The target is a DUF1877 domain-containing protein from Streptomyces, and the binder is a 76-residue minibinder.

Target sequence: MGDTVEYLRLTANELERIKNDPDWAWNHMEDVREGEEAYEPAPRDARYYAIDSRRLQELLLRRAGFPVDVINGEQPVRYPDPSAGDYHYLTAGQVATAANAPAALECDRLVAHTDLRELVETGFYPDAPTAALYLDAVRHHHDGLTEFLGAAAREGRAVLVWQL

Starting binder sequence: SKRRRMRRYVIMIFDPEEDKWPYYDFTEDGDTVELTKVDGKEDAKQFSYDEAFRYALLFNKNNSGLKAKIVDVDDE

A model of the two together, with the target as the first chain:
Amino acid sequence: MGDTVEYLRLTANELERIKNDPDWAWNHMEDVREGEEAYEPAPRDARYYAIDSRRLQELLLRRAGFPVDVINGEQPVRYPDPSAGDYHYLTAGQVATAANAPAALECDRLVAHTDLRELVETGFYPDAPTAALYLDAVRHHHDGLTEFLGAAAREGRAVLVWQL
Amino acid sequence: SKRRRMRRYVIMIFDPEEDKWPYYDFTEDGDTVELTKVDGKEDAKQFSYDEAFRYALLFNKNNSGLKAKIVDVDDE
């Protein structure tokens, strides 16, 4: 399960609250996630999104020269007690940059044309059935994350990013 | 939560003996999951994408040489 990245779309007030109140941050993330698990909205309408394909998706974004680190986030949230949470975020400006990046076309191409045999031969995944499922997940979540970030950008939202 | 999850995906598992991709129903019984071939997509267990991915990955790891795939219920 080290391949999960989670995303939460934030108003400016929510971001400030997350920065200052880690207990509220944790409860708020759980409330939104649980609510949207029960009703799986389209990514453009969702406040929460998750990918299960971190390793491959990060590789392809880096190969495309993607200008914003949407996998790890750009800005750390610094709590006085670091065990309270290990979150990063993208500012609204960084979300807009990610949503409008010309490199997204190259990433689309890489996602569409990645050869699962290469993934097995290099040892990235142990076998062809596993590689095929992760490649399918990357294709699904690349589209979903693109849609999610696009909607966040249109609303001028920041995005919280964290890994499980 | 009062919200209901939209479940849009089914799992097919390749049957090499019949050279077919049957649909499956998944029935949970405690810690185990039982798989039953069904006649059509409408009878198959529906999942969110992420649920379908987790089951398909687990199935591939537990059943060497078999392939599972995830299909949107609205796809032809």

Every structure and every binding outcome below was computed from models, not measured at the bench, so each effect on binding should be read as a prediction.

## Step 1: Phe53 to Leu

The starting design served as the first reference. The Phe53 to Leu variant was predicted to bind the target worse. Position 53 sits on the binder's first helix, where Phe lay against the target's Asp52, Leu133, Tyr134 and Ala137. Leu kept only Asp52 and Ala137. Elsewhere, binder Lys67 gained a salt bridge with target Asp127 and Ile70 came to rest on Leu133, while Asn60 lost its own contact with Leu133. A likely reason is that the smaller, non-aromatic side chain covered less of the target's surface. The reference stayed as it was.

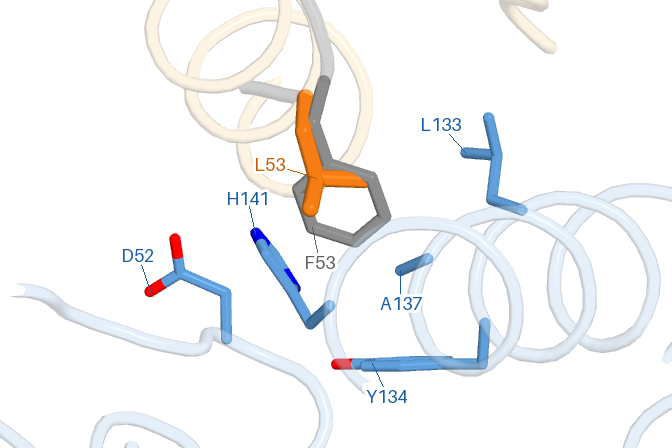
Close-up of Phe53 to Leu, with the old side chain in gray, the new one in orange and target residues Asp52, Leu133, Tyr134, Ala137 and His141 in blue. Here and below, any dashes link polar atoms that lie close in one sampled model; the text counts only contacts that most of the models share.

## Step 2: Phe53 to Tyr

Introduced into the same reference, Phe53 to Tyr was predicted to produce a large loss in binding to the target. Phe53 had been touching Asp52, Leu133, Tyr134 and Ala137 of the target. With Tyr there, the model could not place the binder reliably, so no new contacts can be read. Tyr keeps the aromatic ring but adds a polar hydroxyl, which was perhaps poorly tolerated in a largely nonpolar contact. The change was not kept.

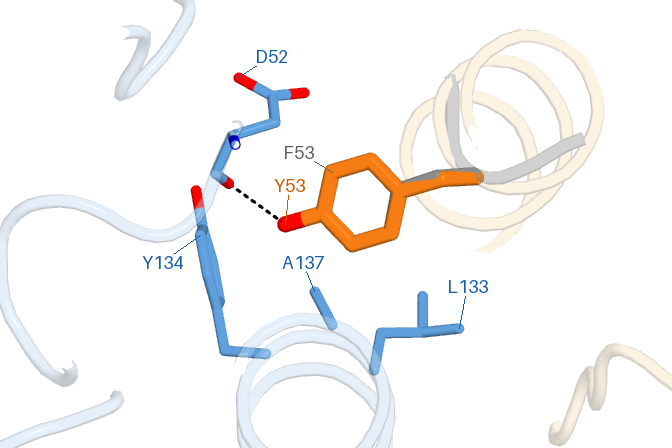
Close-up of Phe53 to Tyr, with target residues Asp52, Leu133, Tyr134 and Ala137.

## Step 3: Pro22 to Glu

Versus the reference, the Pro22 to Glu variant was probably the stronger binder, by prediction. Position 22 lies on the binder's second strand, and neither Pro nor Glu made a steady contact with the target. Two contacts were even lost elsewhere: the hydrogen bond from the Tyr49 side chain to the backbone of target Asp136, and the contact between Asn60 and Leu133. The contacts therefore do not explain the predicted gain. The change was carried forward, and the design with Glu22 became the new reference.

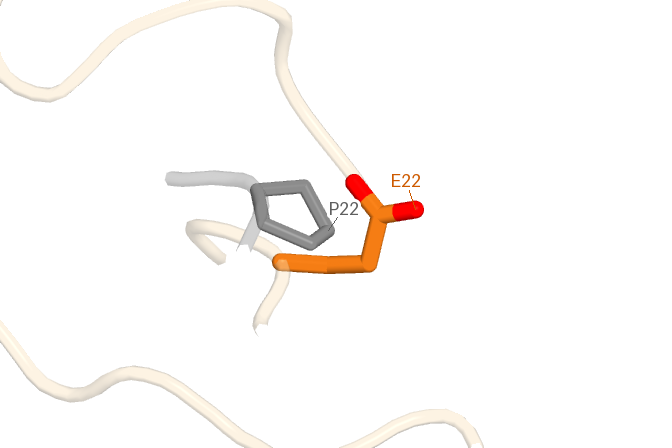
Close-up of Pro22 to Glu, where no target residue is close enough to be drawn.

## Step 4: Leu66 to Val

The Leu66 to Val variant was predicted to bind the target about as well as the reference. Residue 66 belongs to a binder loop, and there Leu was only in marginal contact with target Pro129. Val, slightly smaller but equally nonpolar, had the same slight contact. The Tyr49 side chain regained its hydrogen bond to the backbone of target Asp136, with no predicted benefit overall. A modest trim in size probably mattered little where the side chain had so little to touch. The reference was left unchanged.

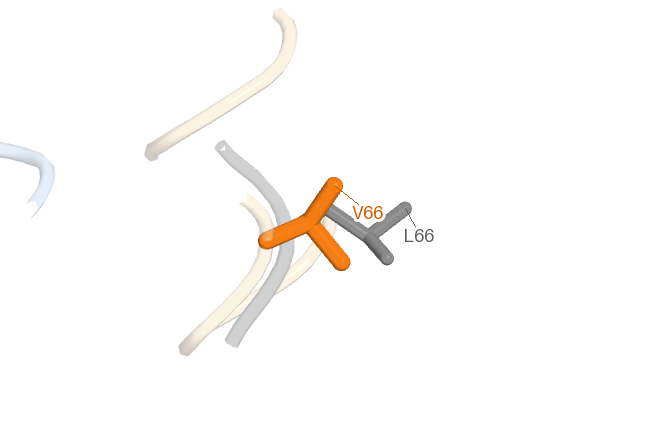
Close-up of Leu66 to Val, where no target residue is close enough to be drawn.

## Step 5: Lys67 to Glu

Introduced into the reference, Lys67 to Glu was predicted to produce a gain in binding to the target. This residue sits on the binder's fourth strand, where the Lys side chain lay against target Pro129. Glu lay against the same proline, and binder Asn60 gained contact with it too. The change reversed the charge at position 67, but the contacts show no new charged partner for Glu, so the cause of the gain remains open. The change was kept, and the design carrying both Glu22 and Glu67 became the reference.

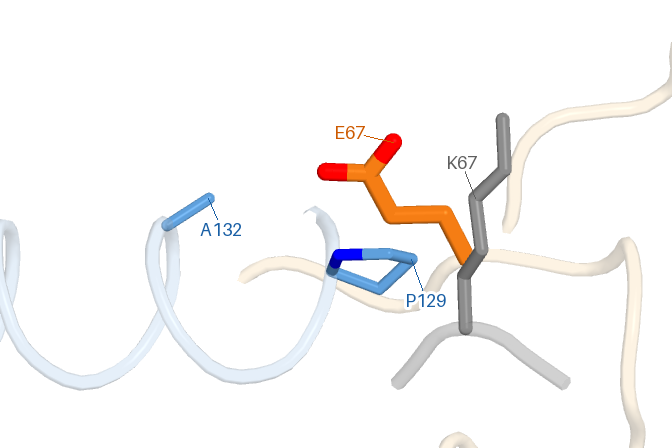
Close-up of Lys67 to Glu, with target residues Pro129 and Ala132.

## Step 6: Asn60 to Leu

Versus the reference, the Asn60 to Leu variant was probably an equally good binder, according to the prediction. Asn60, on the first helix, rested on the target's Pro129 and Leu133. Leu touched the same two residues. The two side chains are similar in size, which may be why a polar group could be exchanged for a greasy one without a predicted cost. The nonpolar replacement brought no predicted advantage either, and the reference stood.

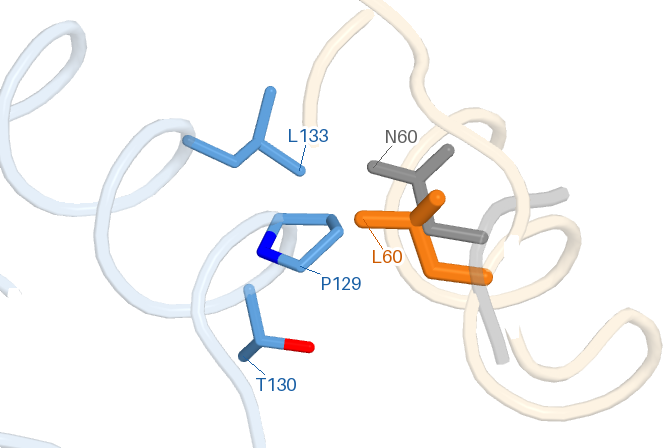
Close-up of Asn60 to Leu, with target residues Pro129, Thr130 and Leu133.

## Step 7: Ala56 to Val

The Ala56 to Val variant was predicted to bind the target worse. Ala56 sits on the first helix, where its small side chain met target Leu133. Val still met Leu133, but contacts around it disappeared: Asn60 and Glu67 each lost Pro129, and Ile70 lost Leu133. The extra bulk of Val may have pushed these neighbors away from the target, so that the direct contact survived at the expense of the surrounding ones. The change was dropped.

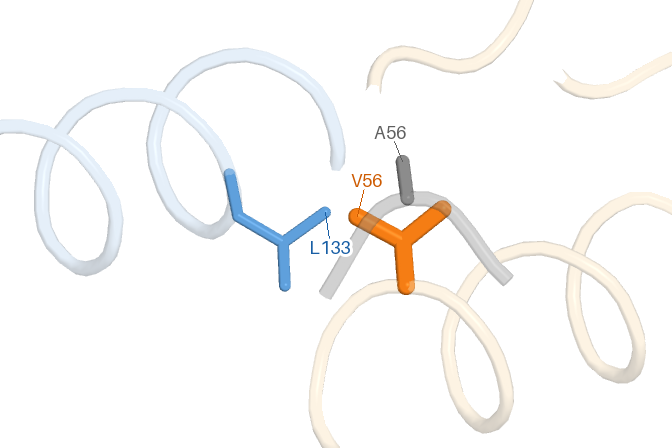
Close-up of Ala56 to Val, with target residue Leu133.

## Step 8: Arg4 to Asn

Introduced into the reference, Arg4 to Asn was predicted to produce no net change in binding to the target. Arg4 lies in a binder loop. It formed a salt bridge with target Asp45, shared a backbone-to-backbone hydrogen bond with Ala42 and leaned on Arg44, whose like charge was close by. Asn had only slight contact with Glu40, Pro41 and Ala42. Losing the salt bridge may have been offset by relief from the neighboring positive charge. The reference was retained.

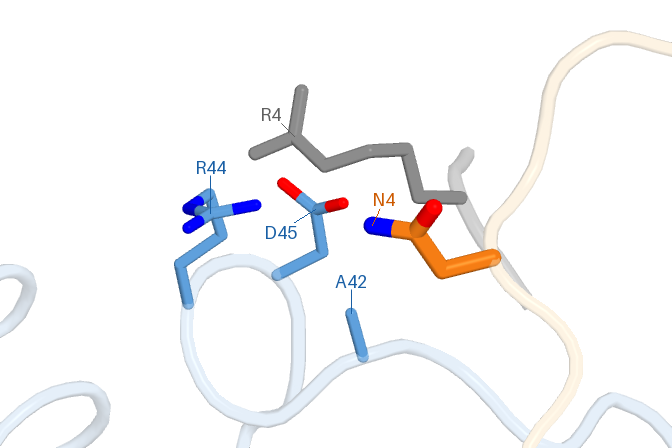
Close-up of Arg4 to Asn, with target residues Ala42, Arg44 and Asp45.

## Step 9: Arg3 to Leu

Versus the reference, the Arg3 to Leu variant was probably an equally good binder, again by prediction. Arg3, in the same loop, lay against target Tyr39 and made a hydrogen bond to it through its own backbone. Leu had only a faint contact with Tyr39, and the hydrogen bond was gone. A positive charge was also removed, yet no cost was predicted, which suggests that neither the charge nor the contact contributed much here. The reference did not change.

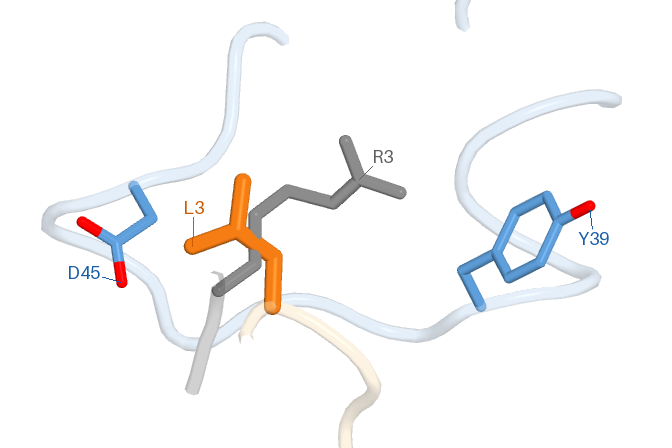
Close-up of Arg3 to Leu, with target residues Tyr39 and Asp45.

## Step 10: Phe53 to Pro

The Phe53 to Pro variant was predicted to bind the target far worse. This step returned to the helix position of steps 1 and 2, where Phe still touched the target's Asp52, Leu133, Tyr134 and Ala137. With Pro, the model gave no trustworthy placement of the binder, so there are no new contacts to compare. Pro lacks the aromatic ring and tends to disrupt helices, and either property could plausibly have contributed. The reference kept its Phe.

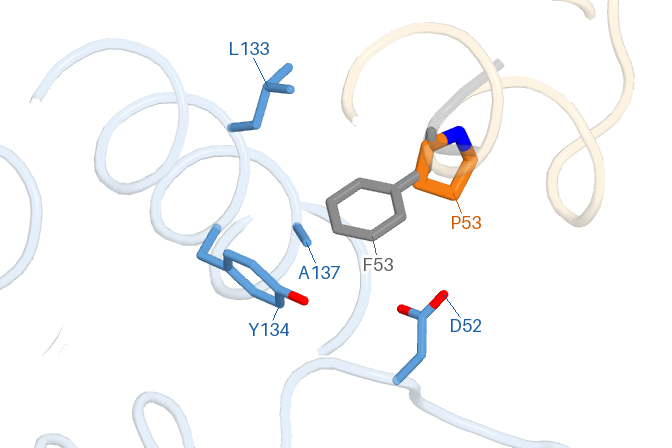
Close-up of Phe53 to Pro, with the variant laid onto the earlier design's pose and target residues Asp52, Leu133, Tyr134 and Ala137.

## Step 11: Asn60 to Phe

Introduced into the reference, Asn60 to Phe was predicted to produce a large loss in binding to the target. Asn60 had rested on the target's Pro129 and Leu133, and Phe held no steady contact with the target at all. Step 6 showed that a nonpolar side chain could be accepted here, so the greater size of the aromatic ring is the likelier problem. The change was not adopted.

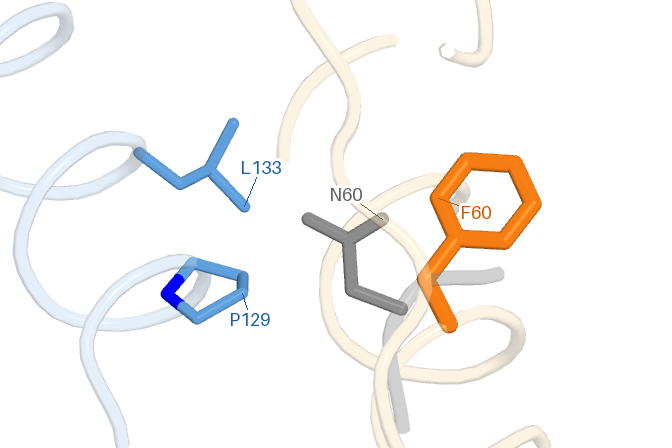
Close-up of Asn60 to Phe, with target residues Pro129 and Leu133.

## Step 12: Tyr49 to Thr

Versus the reference, the Tyr49 to Thr variant was probably a much weaker binder, as predicted. Tyr49 is on the first helix. Its side chain made hydrogen bonds to target Asp136 and to the backbone of Ala137, and it also lay against Ala137 and His140. With Thr, no reliable placement was found. Thr retains a hydroxyl but lacks the ring and the reach of Tyr, so it probably could not replace these contacts. Tyr49 remained in the reference.

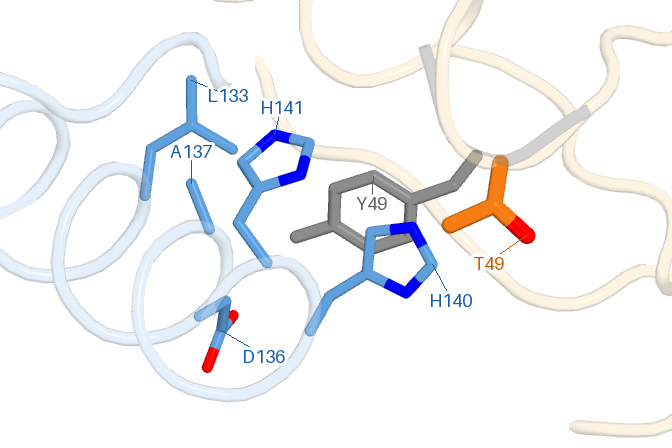
Close-up of Tyr49 to Thr, with target residues Leu133, Asp136, Ala137, His140 and His141.

## Step 13: Leu66 to Arg

The Leu66 to Arg variant was predicted to bind the target about as well as the reference. Leu66, in its loop, had only a glancing contact with target Pro129, and the same was true of Arg. This was a much larger change in chemistry than the Val of step 4, since it added both length and a positive charge. That neither mattered in the predictions suggests a position at the margin of the interface. The reference was unchanged.

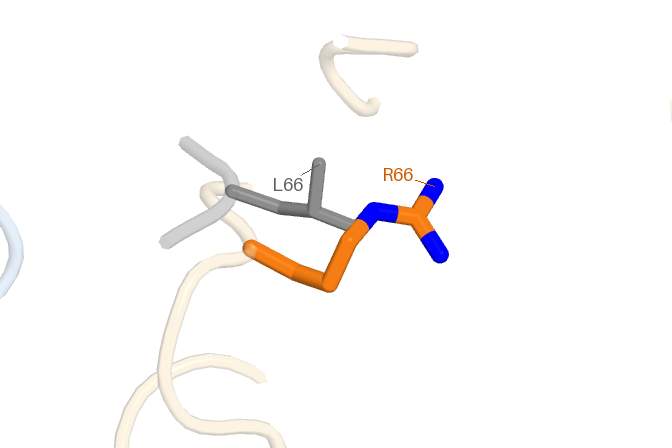
Close-up of Leu66 to Arg, where no target residue is close enough to be drawn.

## Step 14: Tyr9 to Ala

Introduced into the reference, Tyr9 to Ala was predicted to produce a loss in binding to the target. Tyr9, on the binder's first strand, made a hydrogen bond to target His140 and lay against it. Ala had no steady contact with the target. It offers neither a ring nor a polar group, so the loss of both contacts with His140 probably accounts for the result. The reference kept Tyr9.

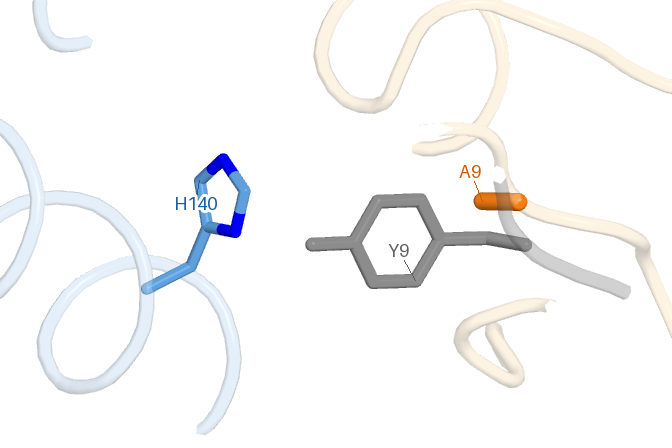
Close-up of Tyr9 to Ala, with target residue His140.

## Step 15: Asp50 to Asn

Versus the reference, the Asp50 to Asn variant was probably an equally good binder, in the model's prediction. Asp50, on the first helix, sat near target Asp52, which has the same negative charge. Asn removed that clash of charges, and its side chain made hydrogen bonds to His141 and to the backbone of target Ala50. Binder Arg54 also gained a salt bridge with Asp52. These contacts look favorable on paper, and they do not explain why no gain was predicted. The reference stayed in place.

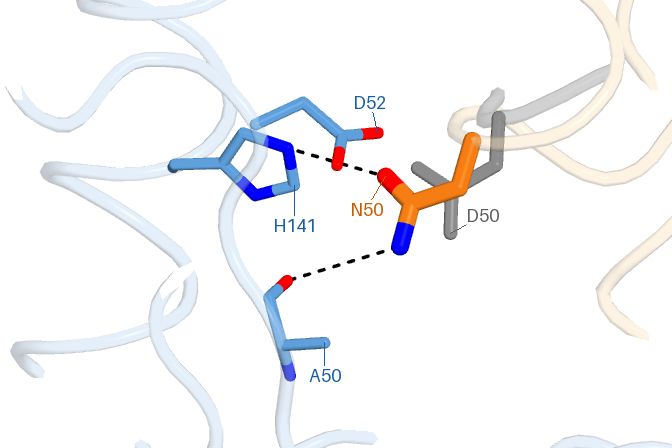
Close-up of Asp50 to Asn, with target residues Ala50, Asp52 and His141.

## Step 16: Tyr49 to His

The Tyr49 to His variant was predicted to bind the target far worse. His still lay against the target's Ala137 and His140, but the hydrogen bonds to Asp136 and to the backbone of Ala137 were gone. Elsewhere, Arg5 gained contact with Glu40 and Arg54 a salt bridge with Asp52, while Ile70 lost Leu133. An aromatic ring alone was evidently not enough in the model, and the missing hydrogen bonds are the likeliest reason. The change was rejected.

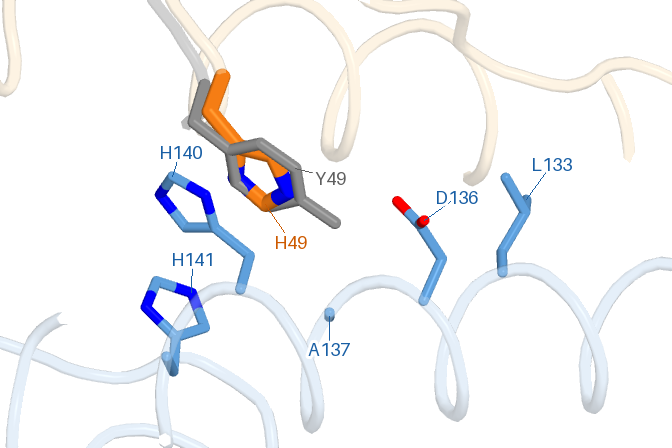
Close-up of Tyr49 to His, with target residues Leu133, Asp136, Ala137, His140 and His141.

## Step 17: Arg8 to Met

Introduced into the reference, Arg8 to Met was predicted to produce no net change in binding to the target. Arg8, in a binder loop, formed a salt bridge with target Glu40. Met, which is uncharged, made no steady contact. The salt bridge may have cost about as much in displaced water as it returned. The reference was kept.

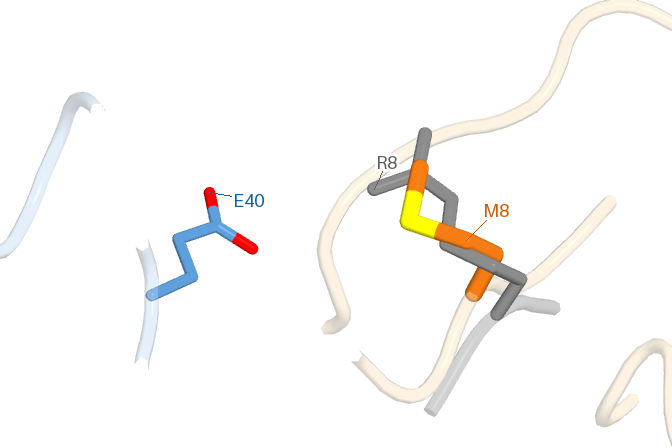
Close-up of Arg8 to Met, with target residue Glu40.

## Step 18: Thr27 to Val

Versus the reference, the Thr27 to Val variant was probably an equally good binder, by prediction. Position 27 is on the second strand, and neither side chain made a steady contact with the target. Exchanging a hydroxyl for a methyl group of similar size away from the interface would be expected to matter little. The reference was not replaced.

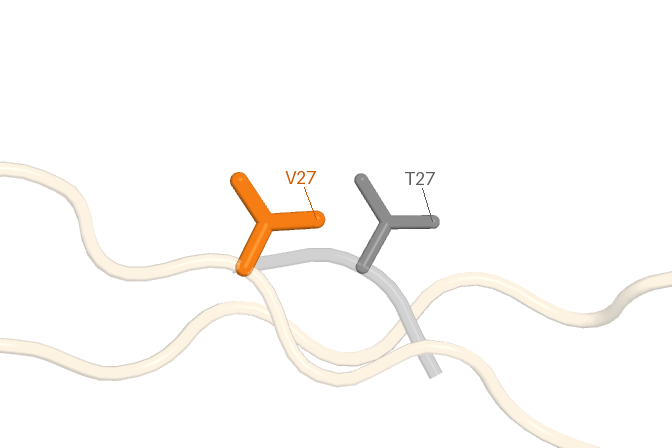
Close-up of Thr27 to Val, where no target residue is close enough to be drawn.

## The final design

The best design overall was the reference set at step 5: the starting sequence with Pro22 to Glu and Lys67 to Glu. It was predicted to bind better than the start.

Final binder sequence: SKRRRMRRYVIMIFDPEEDKWEYYDFTEDGDTVELTKVDGKEDAKQFSYDEAFRYALLFNKNNSGLEAKIVDVDDE

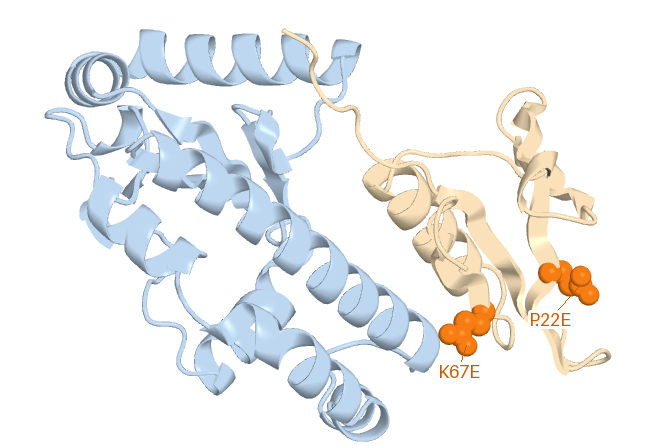
The whole final complex, with the target in pale blue, the binder in pale orange and the side chains that differ from the start as orange spheres.

## What this target wants from a binder

The predictions favor a binder whose first helix lies against the target's Leu133 to His141 stretch. Position 53 carries much of that interface and favored Phe: Leu was predicted to be worse, and Tyr and Pro far worse. Position 49 favored Tyr, which combines a ring with hydrogen bonds to Asp136 and the backbone of Ala137; His and Thr both fell far behind. On the first strand, Tyr9 was favored over Ala for its contacts with His140, though no other side chain was tried there.

Size needs care near Leu133 and Pro129. Position 56 favored small Ala over Val, and position 60 accepted Asn or Leu but not bulky Phe. Glu was favored at positions 22 and 67, each in a separate step, although the contacts explain neither gain.

The changes tried at positions 3, 4, 8, 27, 50 and 66 were predicted to be neutral, even where a salt bridge disappeared. The predictions therefore favor protecting Phe53 and Tyr49 first, avoiding extra bulk at positions 56 and 60, and not counting on a new charged or polar contact at the edge to improve binding.